# Engineering a nanobody against an archaeal DUF424 family protein

The target is a DUF424 family protein from Archaea.

Target sequence: MSKQKEMYIKEHNLDSGLMVAVCDTELVGKCFVDGELKLEITEGFYKGEEVTEREVIASLKLATIANLVGKRAIKCAVDNNFIADANVIFVDGVPHAQMVKF

Starting nanobody, numbered sequentially rather than by an antibody scheme: QVQLVESGGGLVQAGGSLRLSCTASGRTSRIYQMAWFRQAPGKEREFLATVRWSSGRTYYMDSVKGRFTISRDKGKNTVYLQMDSLKPEDTAVYYCTATTLERLSNPYWGQGTQVTVSS

The predicted pose of the binder on its target:
Amino acid sequence: MSKQKEMYIKEHNLDSGLMVAVCDTELVGKCFVDGELKLEITEGFYKGEEVTEREVIASLKLATIANLVGKRAIKCAVDNNFIADANVIFVDGVPHAQMVKF
Amino acid sequence: QVQLVESGGGLVQAGGSLRLSCTASGRTSRIYQMAWFRQAPGKEREFLATVRWSSGRTYYMDSVKGRFTISRDKGKNTVYLQMDSLKPEDTAVYYCTATTLERLSNPYWGQGTQVTVSS
């Protein structure tokens, strides 16, 4: 079977609002280190529901904070203007960004 | 705390080449990555390429891959953008950025340098 363009989303309700964690499905459980930075893709934080791009967009519209990891998650967020591409960093070749709304 | 000055822009004929430079000064020891962006009149700013400062590893937007090359010289605190096979649609203000370990989500920006590609 061909691999689908899939992401995980996990919602975290905070006093300040909705925080969502979005990652490409294949990254769950991995850890990336690049100098001083460590990016851990833990199940507890990232592995929620398996979602389509449309569902990610819907959740990002509601979120006040988002943590995004992976090519598909980042492309989705940049293409839909949730983050600027300038906000993206690469940790061991893996793109990561955080969205914060005020 | 980090100042960025771009240079090397100018007028060039289609098919030609330019090399842009961006020199960082100030608190440069904490630079994590540097990048190039551009903005054409009436268009949104777009990412072009980034270089991881310590390792030199590079990442490119597909639209410029093979034509543009990012590189850095740590000794001069300078990042470069070599632009080859230039087209009129490459006409834009080119900006460099620096992302520091203290400001991972909000890079420092240079003032920009104009590149104009004539047909």
């Amino acid at each position: 079977m061909s691999k689908q363009k899939e992401m995980y989303i996990k919602e975290h309700n905070l006093d300040s609002g909705l925080m969502v964690a979005v990652c490409d499905t294949e990254l769950v459980g991995k850890c990336f280190v690049d100098g001083e930075l460590k990016l851990e893709i833990t199940e507890g934080f990232y592995k929620g529901e398996e979602v389509t791009e449309r569902e990610v967009i819907a959740s990002l519209k509601l979120a006040t904070i988002a943590n995004l990891v992976g090519k598909r998650a980042i492309k989705c967020a940049v293409d839909n203007n949730f983050i600027a591409d300038a906000n993206v960093i690469f940790v061991d070749g893996v793109p990561h960004a955080q969205m914060v709304k005020f | 705390q980090v100042q960025l000055v771009e240079s090397g822009g100018g007028l060039v004929q289609a098919g030609g080449s330019l090399r842009l430079s961006c020199t960082a000064s100030g608190r440069t020891s904490r630079i994590y990555q540097m990048a190039w962006f551009r903005q054409a009149p009436g268009k949104e700013r777009e990412f072009l390429a980034t270089v991881r400062w310590s390792s030199g590893r590079t990442y490119y937007m597909d639209s410029v891959k093979g034509r543009f090359t990012i590189s850095r010289d740590k000794g001069k605190n300078t990042v470069y953008l070599q632009m080859d096979s230039l087209k009129p649609e490459d006409t834009a203000v080119y900006y460099c950025t620096a992302t520091t370990l203290e400001r991972l989500s909000n890079p420092y920006w240079g003032q920009g340098t104009q590149v104009t590609v004539s047909s």

All structures and effects on binding described here are computed predictions, not laboratory measurements.

## The CDR2 and CDR3 loops

Round 1 changes binder serine 55 to lysine, and the variant scores below the starting design. Ser55 lies in CDR2 and has no lasting contact with the target. With lysine there, the nanobody cannot be placed with confidence, so no new contacts explain the drop. One possibility is that a loop already carrying Arg52 and Arg57 accepts another positive charge poorly.

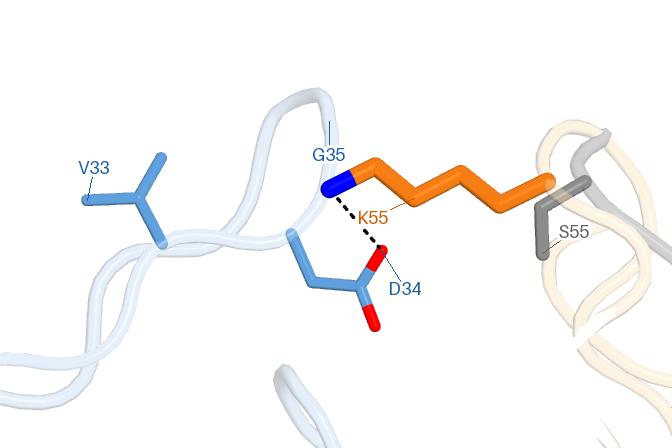
Binder serine 55 to lysine near target Val33, Asp34 and Gly35, with the old side chain in gray, the new one in orange and target residues in blue. In every panel, a dashed line is a polar contact in that particular model; a bond that most other predictions lack is treated as absent in the text.

Round 2 combines three binder substitutions, arginine 52 to serine, threonine 99 to serine and serine 105 to isoleucine, and is predicted to be severely damaging. In the starting design, Arg52 rests against target Asp34, forms a salt bridge with it and hydrogen-bonds to its backbone. In CDR3, Thr99 grazes target Ile89, while Ser105 makes a backbone hydrogen bond to target Asn87. The variant yields no reliable complex, and the loss cannot be assigned to any one substitution.

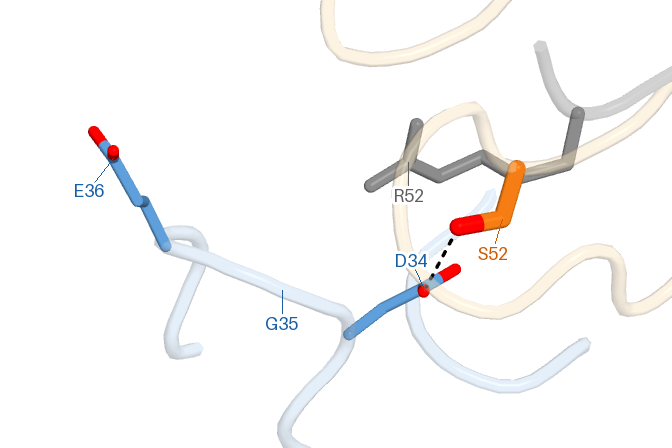
Binder arginine 52 to serine, with target Asp34, Gly35 and Glu36.

Round 3 changes binder tyrosine 59 to phenylalanine, leucine 101 to valine and serine 105 to valine, and scores far below the starting design. Tyr59 of CDR2 lies against target Phe90 and Gly93 and hydrogen-bonds to the glycine's backbone. Leu101 of CDR3 leans on target Glu36 and Leu37. Together the substitutions remove the tyrosine hydroxyl, shorten a nonpolar side chain and put a branched one beside target Asn87. Any of these could matter, but the variant's placement is too uncertain to tell.

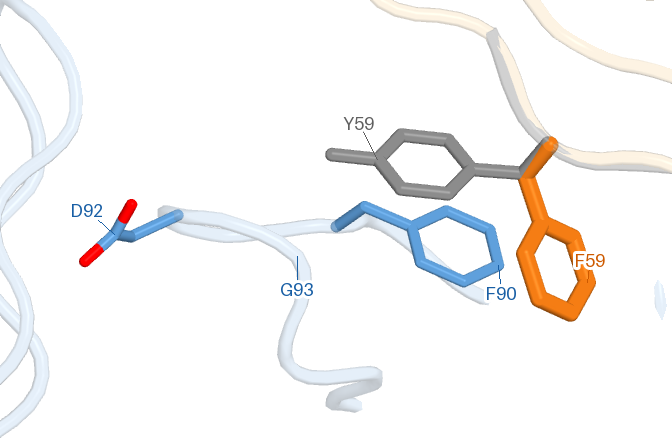
Binder tyrosine 59 to phenylalanine, overlaid on the earlier design's pose, with target Phe90, Asp92 and Gly93.

In round 4, binder threonine 99 to serine is tested alone and is computed to be highly unfavorable. The substitution removes just a methyl group from a residue that only brushes target Ile89, yet no dependable binding mode remains. That faint contact does not explain so large an effect. The methyl group may instead help shape the base of CDR3.

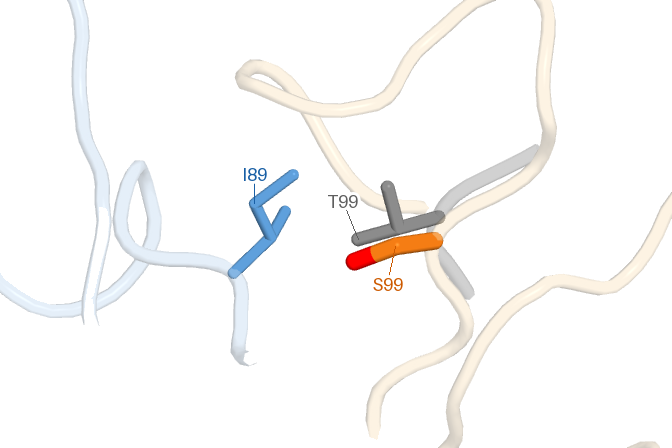
Binder threonine 99 to serine, beside target Ile89.

Round 5 changes binder arginine 52 to glutamine, arginine 57 to serine and leucine 104 to tyrosine, a set predicted to be very damaging. Arg57 pairs with the charge of target Asp92 and hydrogen-bonds to its backbone, much as Arg52 does at target Asp34. Leu104 sits against target Leu37 and Ile89. The variant gives up both charges and brings a larger ring to a nonpolar patch. With no trustworthy complex to inspect, these possible costs cannot be separated, and the starting design is retained.

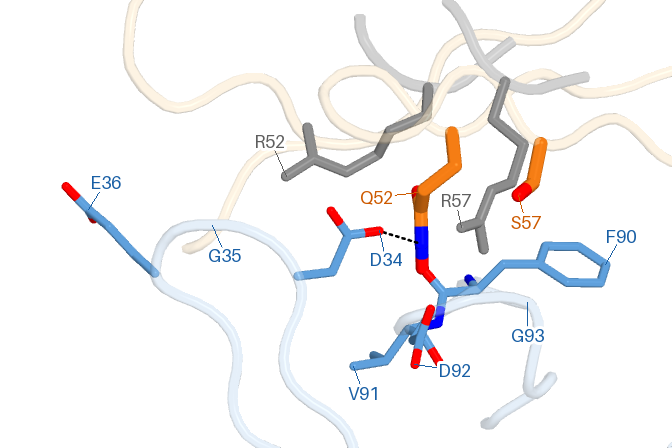
Binder arginine 52 to glutamine and arginine 57 to serine, with target Asp34, Glu36, Phe90 and Asp92 among the residues drawn.

## CDR3 beside target Asn87

Round 6 changes binder serine 105 to proline and scores above the starting design. The backbone hydrogen bond from Ser105 to target Asn87 gives way to packing between the proline and that asparagine. Elsewhere, salt bridges appear from binder Arg30 to target Glu36 and from binder Arg45 to target Asp85. Binder Gln33 stops packing against target Ile89, and binder Tyr59 loses its contacts with target Gly93.

Proline restricts backbone rotation, so it may hold CDR3 in a shape that seats the whole nanobody a little differently. The Pro105 variant becomes the best design so far.

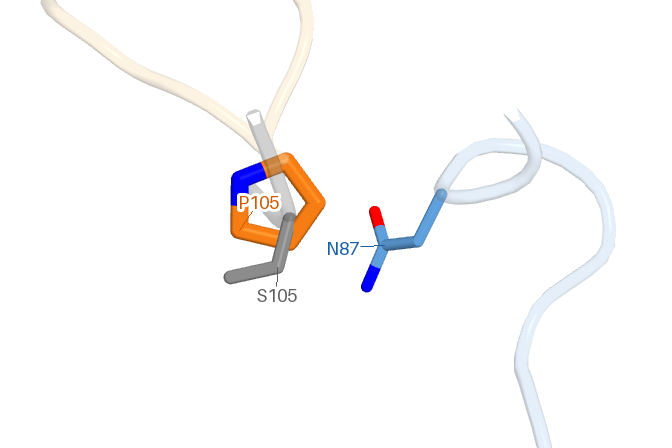
Binder serine 105 to proline, beside target Asn87.

## CDR2 and target Asp34 and Asp92

Round 7 applies binder serine 55 to lysine to the Pro105 design, where it is computed to be strongly unfavorable. As in round 1, the serine has no stable target contact to lose, and the lysine variant has no well-defined position on the target. Both CDR2 arginines are still present, so crowding of positive charge remains a plausible cause.

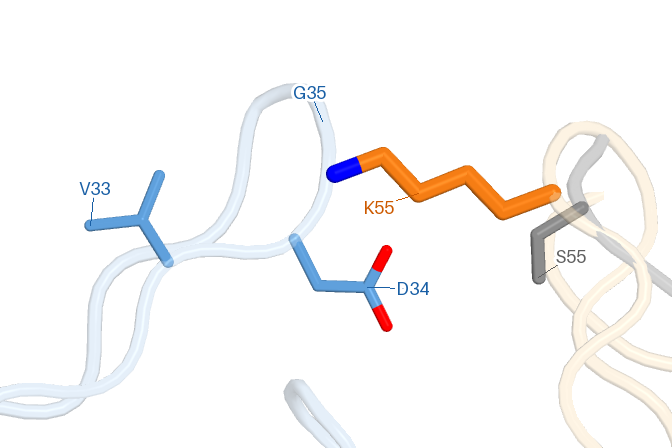
Binder serine 55 to lysine, with target Val33, Asp34 and Gly35.

Round 8 changes binder arginine 57 to serine on its own and scores far below the best design so far. Serine cannot reproduce the arginine's salt bridge to target Asp92 and has much less reach toward that residue's backbone. The modelled complex becomes unreliable, suggesting that this version of CDR2 depends on Arg57.

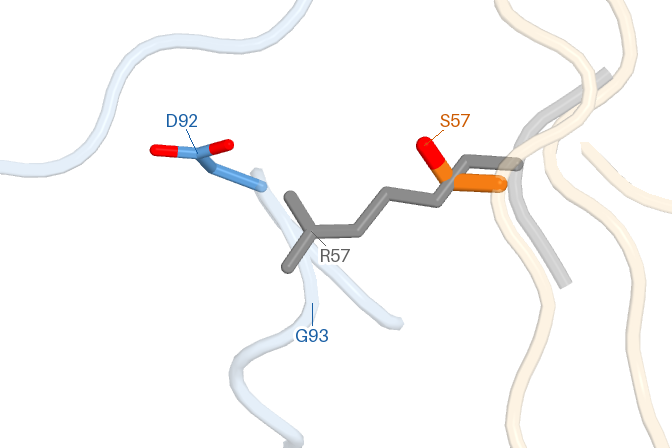
Binder arginine 57 to serine, with target Asp92 and Gly93.

Round 9 joins binder serine 55 to lysine and arginine 57 to serine with asparagine 106 to aspartate. The combination is predicted to be tolerated, about level with the best design so far, and is not carried forward. Ser57 has no regular partner on the target, but Lys55 now lies against target Asp34 and forms a salt bridge with it. In CDR3, Asp106 hydrogen-bonds to target Asn87, which Asn106 only skims.

Two substitutions that are each very damaging alone are thus acceptable in this company. Lys55 may replace the positive charge removed at binder position 57, although Asp106 could also be compensating.

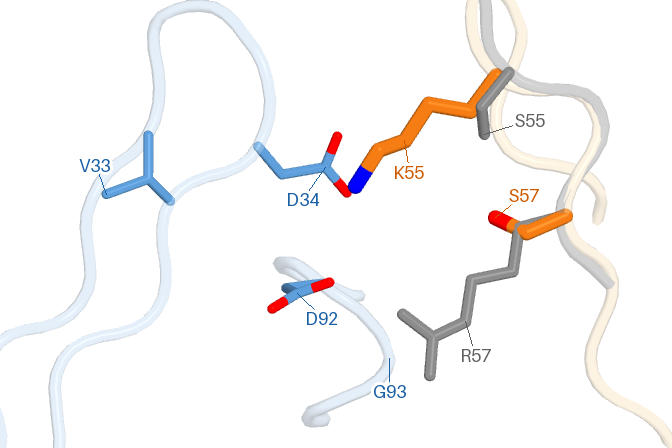
Binder serine 55 to lysine and arginine 57 to serine, with target Val33, Asp34, Asp92 and Gly93.

Round 10 changes binder arginine 52 to serine, arginine 57 to serine and asparagine 106 to aspartate, and is predicted to be advantageous. Ser52 holds target Asp34 by a hydrogen bond in place of the salt bridge. Binder Ser55 also gains a hydrogen bond to that aspartate, while binder Tyr32 loses its own. Ser57 makes only glancing contact with target Asp34, Asp92 and Gly93. In CDR3, both Asp106 and the backbone of Pro105 now hydrogen-bond to target Asn87.

Short hydroxyl side chains can satisfy a carboxylate at close range, which may let the loop do without its long, flexible arginines. No single substitution can take the credit, and all three enter the best design so far.

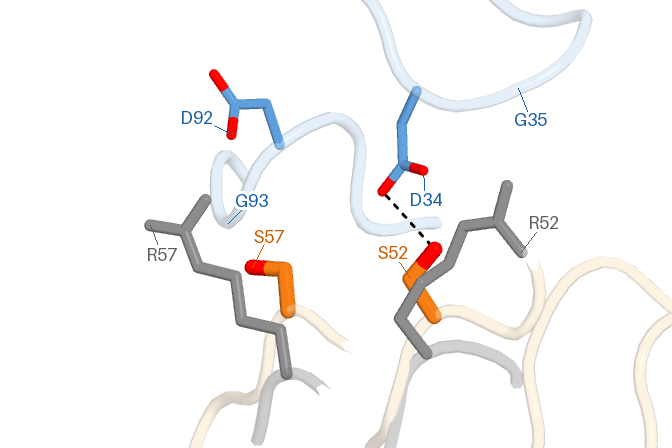
Binder arginine 57 to serine and arginine 52 to serine, with target Asp34, Gly35, Asp92 and Gly93.

Round 11 makes the binder substitution serine 55 to lysine in this new background, and it is computed to be favorable. Where Ser55 offers a hydrogen bond to target Asp34, Lys55 lies against both target Asp34 and Asp92 and forms a salt bridge with the latter. It also hydrogen-bonds to the backbone of target Val33 and, through its own backbone, to target Asp34. Binder Ser57 now packs against and hydrogen-bonds to target Asp92, and binder Asp62 pairs with target Lys71.

The contrast with rounds 1 and 7 suggests that lysine suits this acidic site once the neighboring arginines no longer compete with it. Lys55 is carried forward.

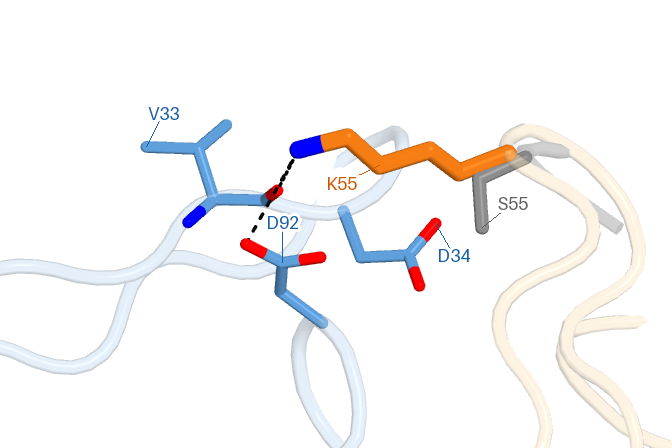
Binder serine 55 to lysine, with target Val33, Asp34 and Asp92.

Round 12 changes binder tyrosine 32 to phenylalanine, lysine 55 to threonine and serine 57 to asparagine, and scores far below the best design so far. Tyr32 of CDR1 contacts target Asp34, Leu37, Ile89 and Phe90 and hydrogen-bonds to the Phe90 backbone. Phenylalanine keeps only the packing against the leucine and isoleucine. Thr55 hydrogen-bonds to target Asp34 but cannot form the salt bridge to target Asp92, which Asn57 scarcely reaches.

The pairing of binder Asp62 with target Lys71 also disappears, as does the packing of binder Leu101 against target Glu36 and binder Leu104 against target Leu37. The interface appears to loosen broadly, though each substitution's share is unknown.

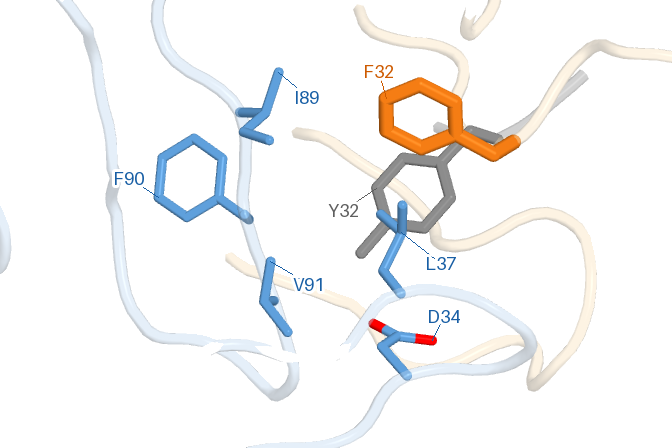
Binder tyrosine 32 to phenylalanine, with target Asp34, Leu37, Ile89, Phe90 and Val91.

In round 13, binder lysine 55 to tyrosine is predicted to be severely damaging. A flexible, positive side chain spanning target Asp34 and Asp92 becomes a bulky, neutral ring, and no convincing complex emerges. The lost salt bridge and a poor fit are both reasonable explanations.

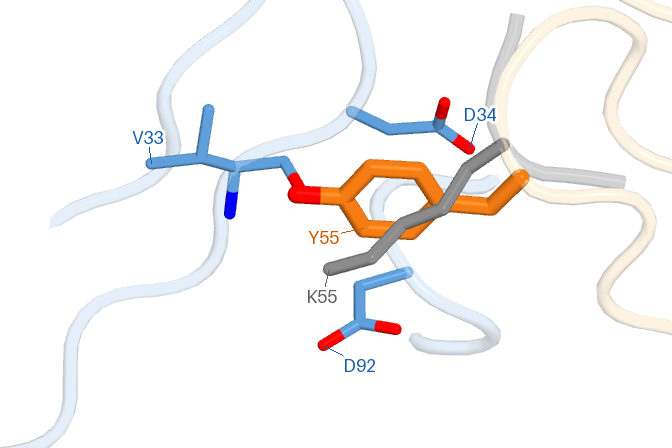
Binder lysine 55 to tyrosine, with target Val33, Asp34 and Asp92.

## Around target Ala86, Asn87 and Phe90

Round 14 changes binder proline 107 to phenylalanine and is computed to be highly unfavorable. Pro107 of CDR3 rests on target Ala86, as do binder framework residues Phe37 and Trp109. The variant's position on the target is unresolved. A large ring may not fit in this shared space, or the loop may need proline's stiffness.

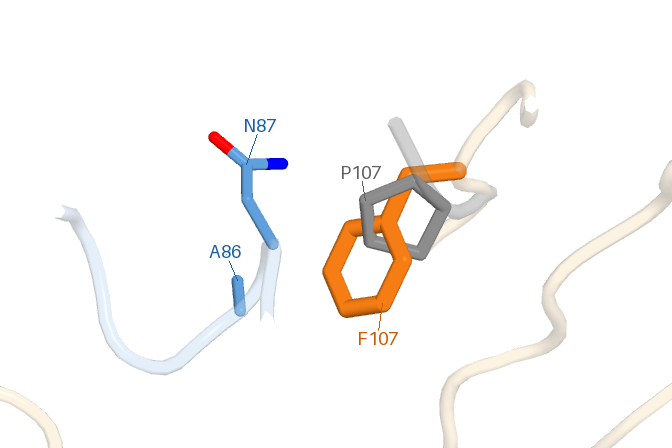
Binder proline 107 to phenylalanine, overlaid on the earlier design's pose, with target Ala86 and Asn87.

Round 15, binder serine 52 to valine, scores far below the best design so far. Valine packs against target Asp34 and Phe90 but has no hydroxyl to continue the serine's hydrogen bond to the aspartate. Binder Lys55 loses its backbone hydrogen bond to the same residue. Packing is also lost between binder Tyr32 and target Ile89, and between binder Phe47 and target Asp85. Covering a carboxylate with a nonpolar group while removing its partners probably costs more than the new packing returns.

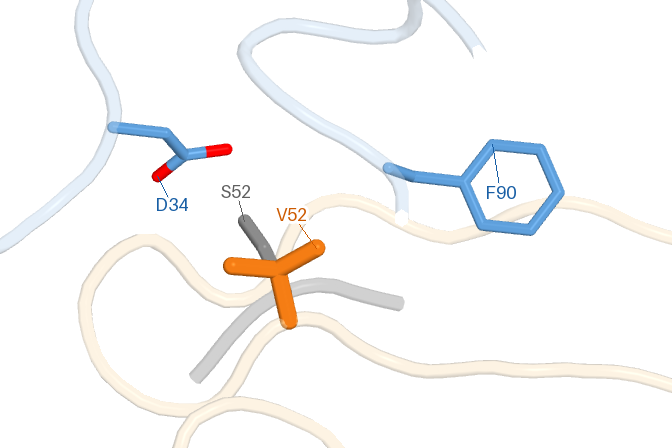
Binder serine 52 to valine, with target Asp34 and Phe90.

Round 16 changes binder aspartate 106 to serine and is predicted to be tolerated, with essentially no change. Ser106 makes only marginal contact with target Asn87, and the hydrogen bonds to that asparagine from binder Asp106 and the Pro105 backbone both vanish. These bonds appear to be dispensable in this setting. The best design so far keeps Asp106.

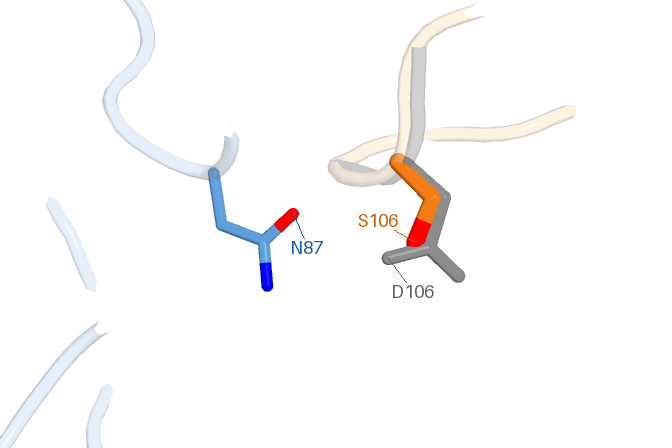
Binder aspartate 106 to serine, beside target Asn87.

Round 17 changes binder serine 57, tyrosine 59 and proline 107 each to leucine, and is computed to be strongly unfavorable. Beforehand, Ser57 hydrogen-bonds to target Asp92, Tyr59 lies against target Lys71, Phe90 and Pro95, and Pro107 covers target Ala86. Leucine offers no hydroxyl, flat ring or backbone constraint. The variant cannot be positioned reliably, so which loss matters most stays open.

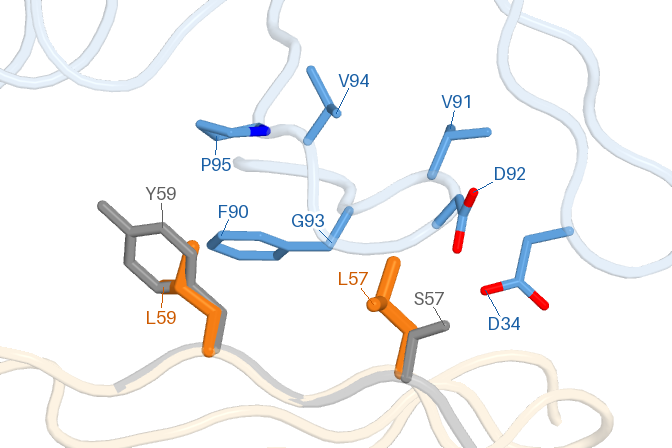
Binder tyrosine 59 to leucine and serine 57 to leucine, overlaid on the earlier design's pose, with target residues including Asp34, Phe90, Asp92 and Pro95.

In round 18, binder proline 105 to valine scores below the best design so far. Pro105 packs against target Asn87 and Ile89 and makes a backbone hydrogen bond to the asparagine, whereas valine retains only the packing on the asparagine. Binder Asp106 switches to bonding with target Asn87 through its backbone, and binder Tyr32 and Leu104 both lose their packing against target Ile89. This fits the idea that proline helps position the surrounding residues.

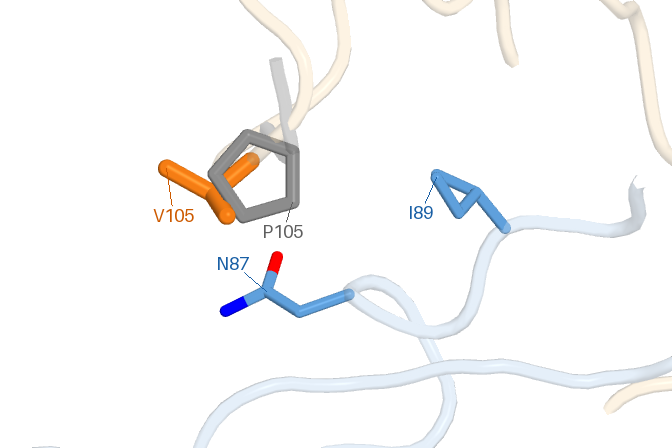
Binder proline 105 to valine, with target Asn87 and Ile89.

Round 19 changes binder threonine 50 to lysine and is predicted to be very damaging. Thr50 of CDR2 sits against the ring of target Phe90, and the lysine variant gives no credible arrangement of the two proteins. A long, charged side chain is probably hard to accommodate against this nonpolar surface.

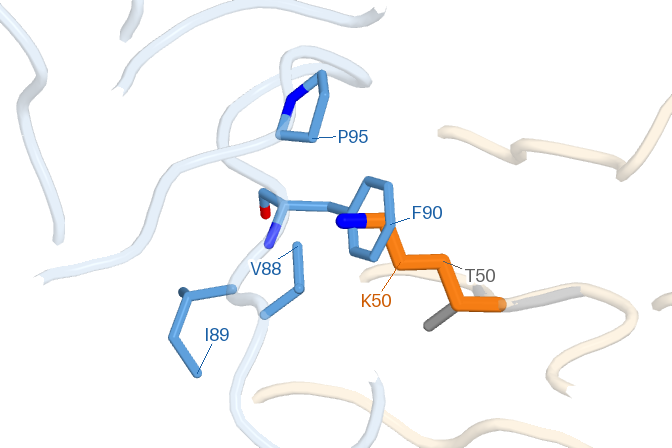
Binder threonine 50 to lysine, overlaid on the earlier design's pose, with target Val88, Ile89, Phe90 and Pro95.

## The interface as a whole

The best design overall comes from round 11 and scores far above the starting nanobody, with a confidently predicted interface. It carries arginine 52 to serine, serine 55 to lysine, arginine 57 to serine, serine 105 to proline and asparagine 106 to aspartate.

Final sequence: QVQLVESGGGLVQAGGSLRLSCTASGRTSRIYQMAWFRQAPGKEREFLATVSWSKGSTYYMDSVKGRFTISRDKGKNTVYLQMDSLKPEDTAVYYCTATTLERLPDPYWGQGTQVTVSS

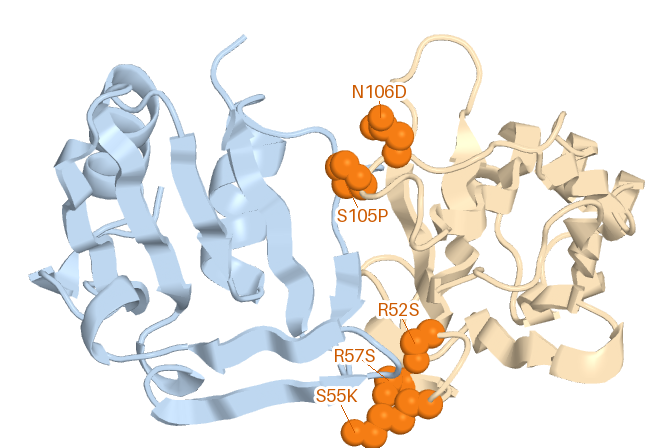
The whole final complex, with the target in pale blue, the binder in pale orange and the side chains that differ from the start as orange spheres.

The predictions favor a binder that covers the target's nonpolar Leu37, Ile89 and Phe90, here with Tyr32, a compact Thr50, Tyr59, Leu101 and Leu104. Binder Tyr32 and Gln33 add hydrogen bonds to the target backbone, while binder Phe37, Phe47, Pro107 and Trp109 cover the target loop at Asp85 and Ala86. In CDR3, the predictions favor threonine at position 99 and proline at 105 and 107, whereas position 106 accepts either aspartate or serine.

At target Asp34 and Asp92, the favored arrangement is a single lysine at binder position 55, flanked by small hydrogen-bonding serines at 52 and 57. These work as a set, since Lys55 and Ser57 are each predicted to be damaging when introduced alone into the original CDR2. The predictions also argue against valine at binder position 52, a bulky aromatic ring at 55 or 107, and a long, charged side chain at 50.